The target was a GNAT acetyltransferase domain-containing protein from Haloferacaceae, with this sequence: MGTSHDADVRPATGGDLVAVMRLLDAAVLEADAAVVSDRIDEGAVLVADGDGRVVGALVLDADADTAHVDAVAVQTERRGRGIGSALVEAAAASVDGDLTAEFDERVRPFYESLGFDVSAADENSENSDRTRLRGRLRGSR

The binder was a nanobody, numbered here sequentially along its chain, which started out as: EVQLVESGGGLVQAGGSLRLSCVASGITGGLKFMAWYRQPPGNERDWVATIYGDNTSYADSVKGRFTVSRDNAKNTLYLQMNSLEPEDTATYYCWDQRRRIWGQGTLVTVSS

Structure prediction before any mutation:
């Protein structure tokens, strides 16, 4: 999974909250700042640092032995440079078990290219479950 | 129980080198996502370096001078610090992202 990128991945710190929230907002991802702040304190947020700026972020929800990717956002002008892939790879390395995500069909190729097994999300949902997908990346020991 | 113990700190002249070690005990599954941080006297803890998979990342202030590495057979994380400057004076901590634990720290003092 080693993709090239021009940003440095690290755990987020409390000083990163504003930048993370700006990235999530710009990606039109609804996120509660208090929840994200708690995730930073728990070590469940990773950031990509490029040229001294936070240019990407990934938020985890690590419940039990499976971690879920709640959000991945990369600064628009930096997309296509492997930053999202680097964040997901780092997230997979940061957990003991499987990594899951839910996403729409338009980003399916991204998750498939990273090795996620993709299926329909919430198959009993009455909403557009054909456009919502669930991915699972099997954890290594 | 999992513990991280740093060692290798000490007093060194500016321009010198030190190699820090962080030994992890009580772990299973090896060292996958590890980081070094440092806390200068009277300041907050700053990120220094990250290693995961085949990737390494460094804070701008240490790029080209510091190298992070690991030896999974020994469950040990290393930080090779070259061309040390007085501004590198700090207590250095290792961080295991998977287990979300800190080591106890090792003090590095760089004299001018």

The site combined a target strand, D8 to P11, with the region from D41 to L46 and a helix running through A86 to S94, followed by the loop residues V95 and D96. The nanobody set F33 of CDR1 between strand and helix, laid CDR2 along the strand, and reached the target's G43 and D96 with CDR3.

Every structure here was predicted, and every binding outcome was inferred from those models rather than measured. Each step made mutations in the best nanobody so far, which I'll call the reference.

We began with K32→R/R98→N, and predicted binding improved. The salt bridge to target D96 passed from binder position 98 to the new R32, which hydrogen-bonded to the backbone of target V95 where lysine had reached S140. N98 hydrogen-bonded to the target's D96 and the backbone of A93 and S94. A long cation and a short amide may together suit this helix end. Both entered the reference.

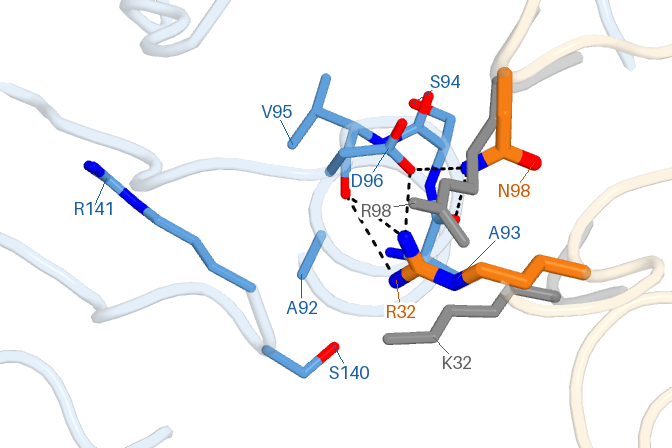
R98→N and K32→R near target A92 to D96, with old side chains gray, new ones orange and target residues blue. The close-ups each come from a single predicted structure, whose polar contacts are dashed; the description keeps to bonds found in a majority of the models.

Next came R32→Y/N98→S, which was predicted to bind worse. Tyrosine lay against target R141, giving up the bonds to D96 and V95, while serine kept only a hydrogen bond to the target's S94 backbone. Binder R100 also lost target E42. Thinning the polar network was the likely cost, and the reference stood.

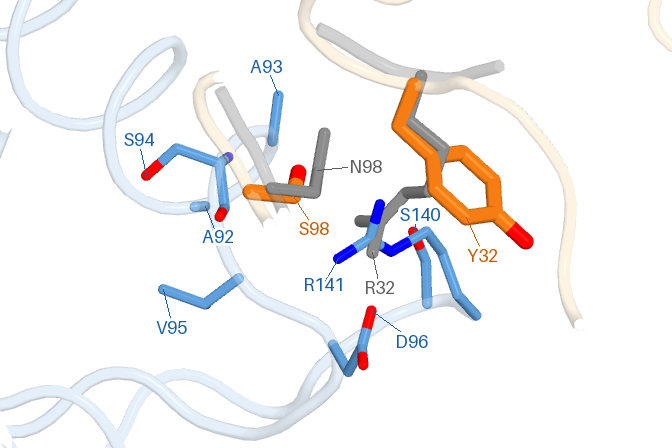
N98→S and R32→Y beside target S94, V95, D96 and R141.

With F33→M/N55→L, predicted binding was sharply reduced. The nanobody could no longer be placed reliably, so there were no new contacts to read. Its N55 had lacked a steady partner, but F33 had rested on target P11, L46, A90, A93 and S94. I suspect that flexible methionine was a poor substitute for a phenyl ring on this largely nonpolar patch.

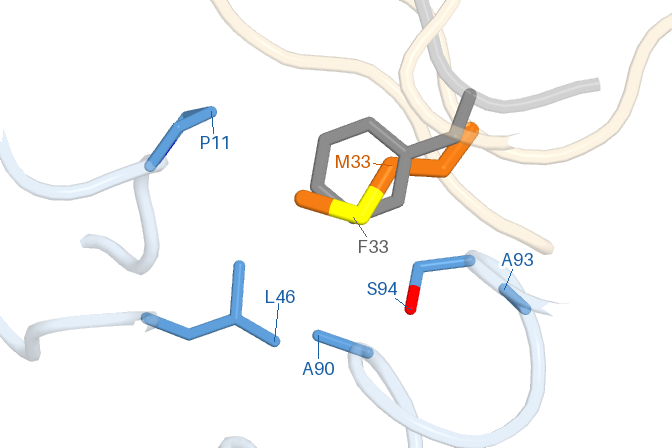
F33→M among target P11, L46, A90, A93 and S94.

R32→K/Q97→Y was predicted to be very harmful, and again gave no trustworthy complex. Lysine preserved the positive charge, whereas tyrosine put a large ring where glutamine, in CDR3, had hydrogen-bonded to the backbone of target G43. Crowding there was plausible, but unproven.

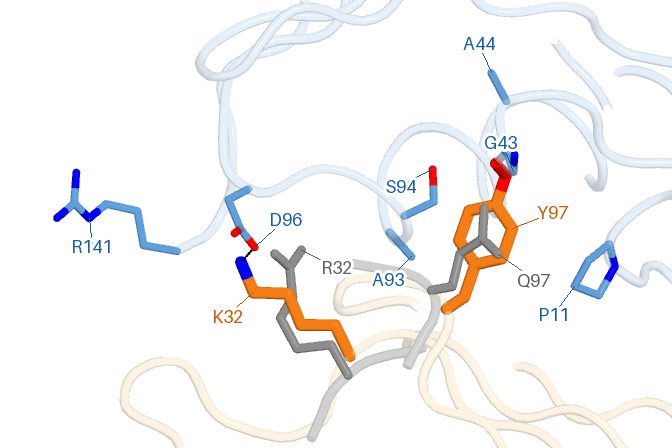
Q97→Y and R32→K with target P11, G43, S94 and D96.

The step D54→G/N98→K reduced predicted binding. Binder position 54 had no lasting contact in either form. K98 formed a salt bridge with target D96 but lost asparagine's hydrogen bonds to the helix backbone. The added charge apparently did not repay that loss, although glycine might also have loosened CDR2.

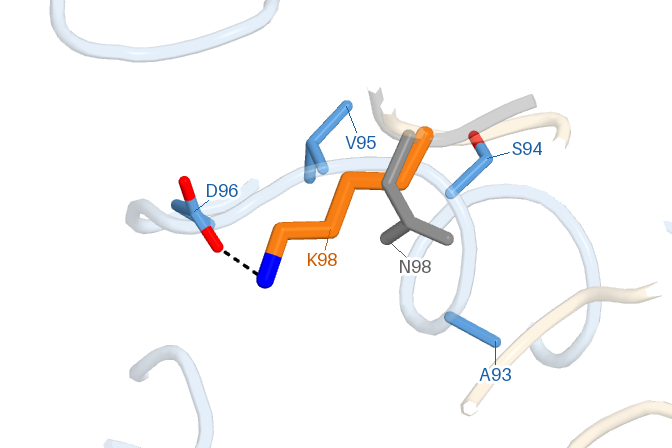
N98→K beside target A93, S94, V95 and D96.

F33→T/Y52→V was predicted to bind far worse, leaving the nanobody's position uncertain. Both rings had lain against target A90 and A93, and short, branched side chains probably could not cover that helix face.

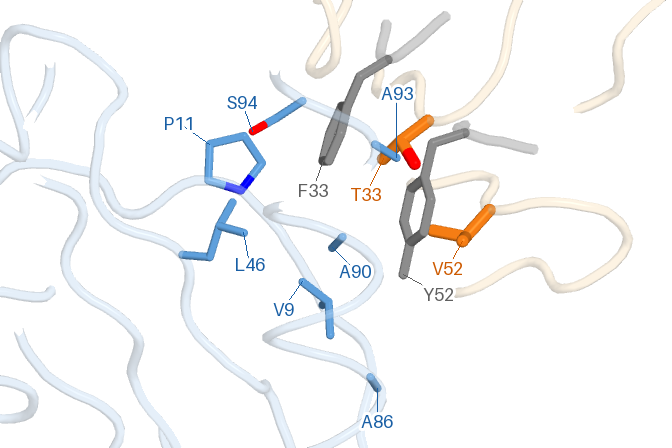
F33→T and Y52→V near target V9, P11, L46, A90 and A93.

For R32→T/F33→Y, predicted binding was greatly reduced, with no dependable model of the complex. Threonine removed the charge facing target D96, and tyrosine brought a hydroxyl to a mostly nonpolar patch. Either could have been responsible.

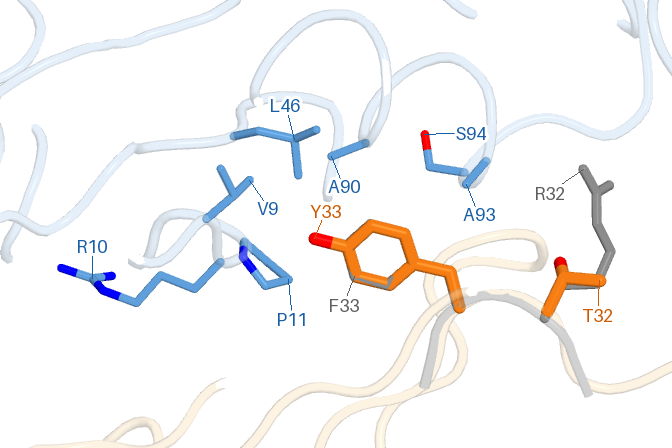
F33→Y and R32→T with target P11, L46, A90, A93 and S94.

After Y52→F/S57→H, predicted binding was essentially unchanged. Phenylalanine kept tyrosine's contacts with target A90 and A93 and also touched V9 and E89. Histidine retained serine's bond to the target's V9 backbone and added one to D8. The hydroxyl at binder position 52 looked dispensable, but the extra contacts brought no clear gain, and this CDR2 pair was not kept.

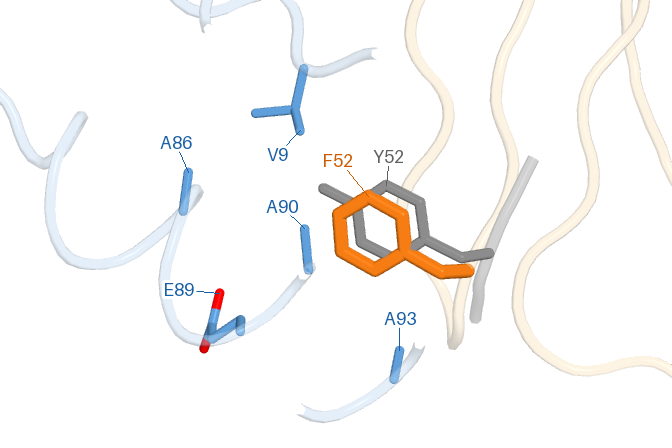
Y52→F beside target V9, E89, A90 and A93.

R32→K/T50→S was predicted to be about harmless. Lysine held the salt bridge to target D96 without the bond to V95, while serine hydrogen-bonded to the backbone of target V9, which threonine had only grazed. This suggested that charge was what mattered most at binder position 32, and that Q97→Y had been the trouble earlier. The reference stayed as it was.

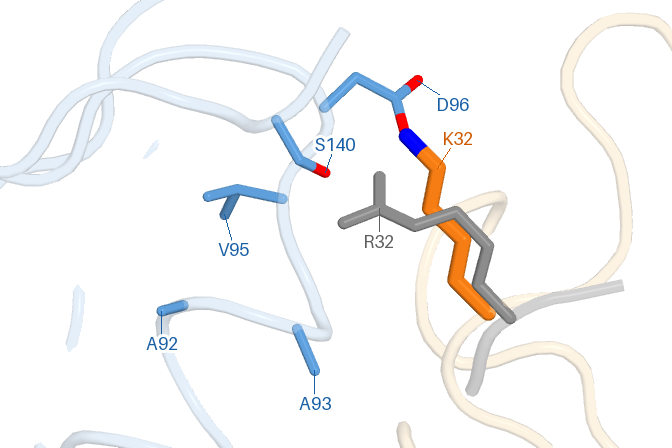
R32→K near target A93, V95 and D96.

With M34→A/Q97→L, the nanobody was predicted to bind worse. Leucine touched target P11, G43 and S94, but its side chain could not hydrogen-bond to G43, and binder F33 lost target L46. Binder position 34 had no stable contact, though shrinking it might have shifted its neighbour.

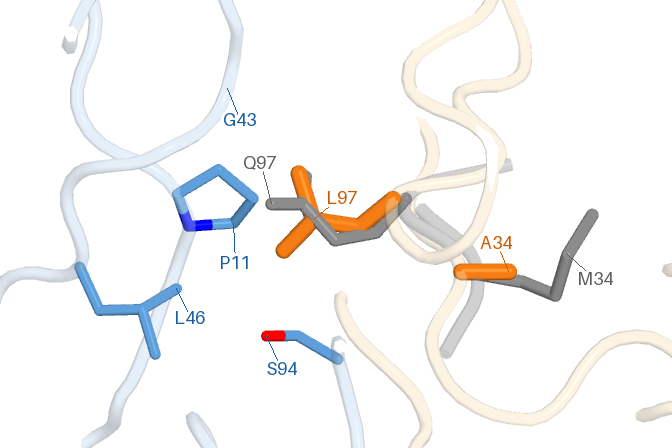
Q97→L and M34→A with target P11, G43, L46 and S94.

Then came N55→H/Q97→H, which was predicted to be helpful. H55 gave a previously idle position a hydrogen bond to target E89. H97 kept the bond to the target's G43 backbone while resting on P11 and G43, so a compact polar ring seemed able to do both jobs. The credit could not be divided, and both histidines joined the reference.

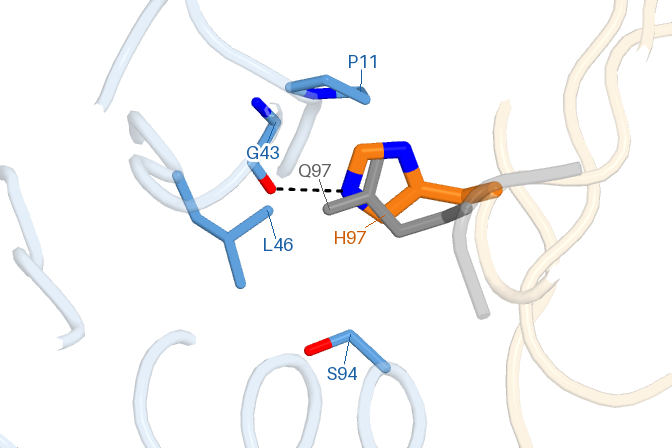
Q97→H among target P11, G43, L46 and S94.

R32→F/H97→N strongly reduced predicted binding. Like tyrosine before it, phenylalanine abandoned target V95 and D96 for R141. Asparagine only skimmed the surface, perhaps too short to bond to target G43, and binder Y52 and H55 both lost target E89.

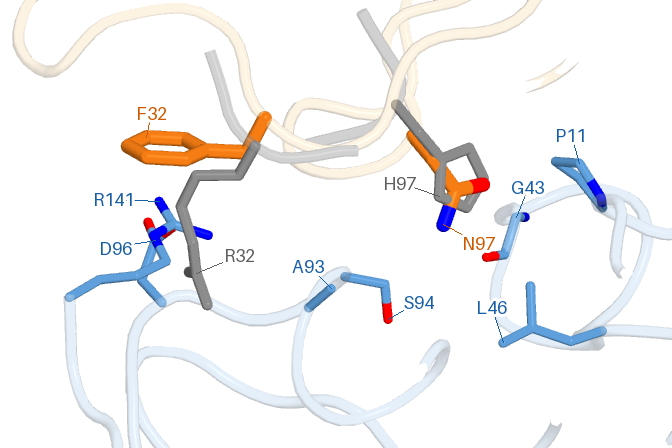
H97→N and R32→F near target P11, G43, D96 and R141.

The step R32→V/F33→Y was predicted to be very harmful, and no convincing complex emerged. Tyrosine at binder position 33 again came with loss of the neighbouring charge, so I cannot blame its hydroxyl alone.

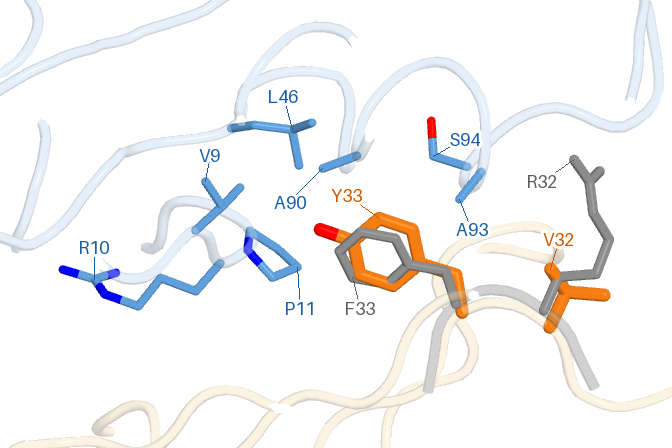
F33→Y and R32→V beside target P11, L46, A90, A93 and S94.

After F33→Q/H97→N, predicted binding was much reduced, and the nanobody found no settled placement. Both rings that had covered target P11 became polar amides, presumably a poor match for its hydrocarbon surface.

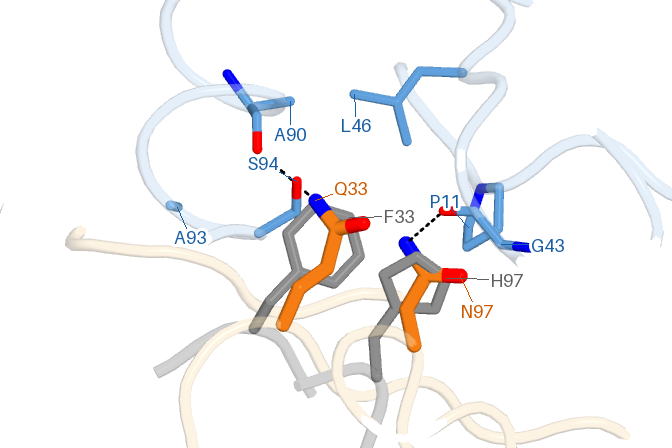
F33→Q and H97→N with target P11, G43, L46 and A90.

With Y52→F/R100→F, predicted binding improved. F52 gave up a hydrogen bond to the target's A86 backbone but stayed against V9, E89, A90 and A93. In CDR3, F100 lay on target E42 and G43, whose backbone arginine had hydrogen-bonded. Since Y52→F had earlier belonged to a neutral pair, F100 may have mattered more, though that was in a different background. Both were carried forward.

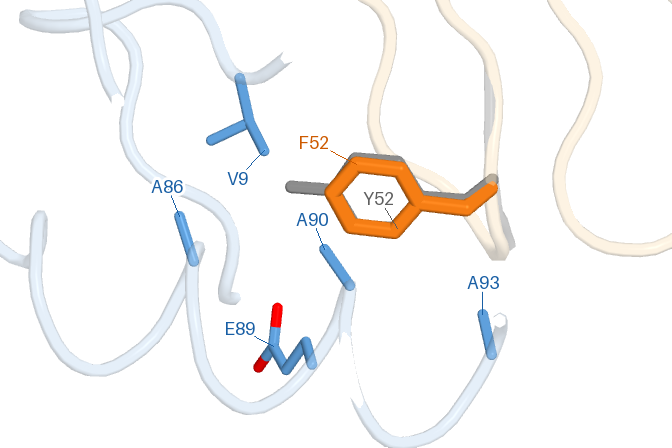
Y52→F near target V9, A86, E89, A90 and A93.

T56→P/F100→L was predicted to bind far worse, with no reliable complex to inspect. Threonine had only brushed target D8, but proline could have distorted the CDR2 backbone beside it. Leucine may also have covered target E42 and G43 less well than a flat ring.

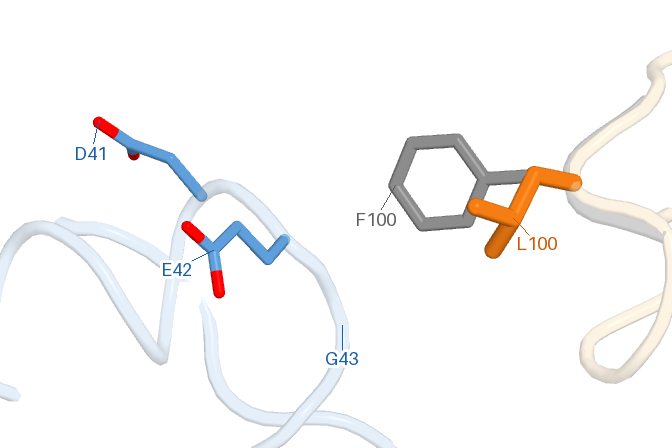
F100→L, laid onto the reference's pose, beside target D41, E42 and G43.

The best design overall therefore carried K32→R/Y52→F/N55→H/Q97→H/R98→N/R100→F. It was predicted to bind far better than the start, with a confidently modelled interface, although the bond from its H55 to target E89 did not persist. Its sequence was: EVQLVESGGGLVQAGGSLRLSCVASGITGGLRFMAWYRQPPGNERDWVATIFGDHTSYADSVKGRFTVSRDNAKNTLYLQMNSLEPEDTATYYCWDHNRFIWGQGTLVTVSS

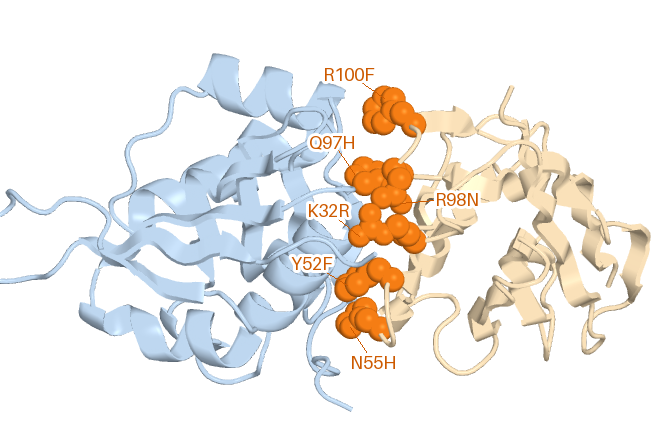
The whole final complex, with the target pale blue, the binder pale orange and side chains that differ from the start as orange spheres.

So what did this target want? The predictions favored phenylalanine at binder position 33, on the patch around target P11, L46 and A90, with aromatic rings at binder 52, against the helix, and 100, over target E42 and G43. They favored a positive charge at binder 32 for target D96, asparagine at binder 98 for the backbone at the helix end, and a compact hydrogen-bonding residue such as histidine at binder 97 for target G43. Along the strand, binder T50 and S57 bonded to the target's V9 backbone, while framework residues W47 and K63 met target R10 and D8.

Because the mutations came in pairs, the warnings are inferences. The predictions argued against replacing binder F33, removing the charge at 32, putting tyrosine, leucine or asparagine at 97, giving up the backbone bonds at 98, or combining proline at 56 with leucine at 100.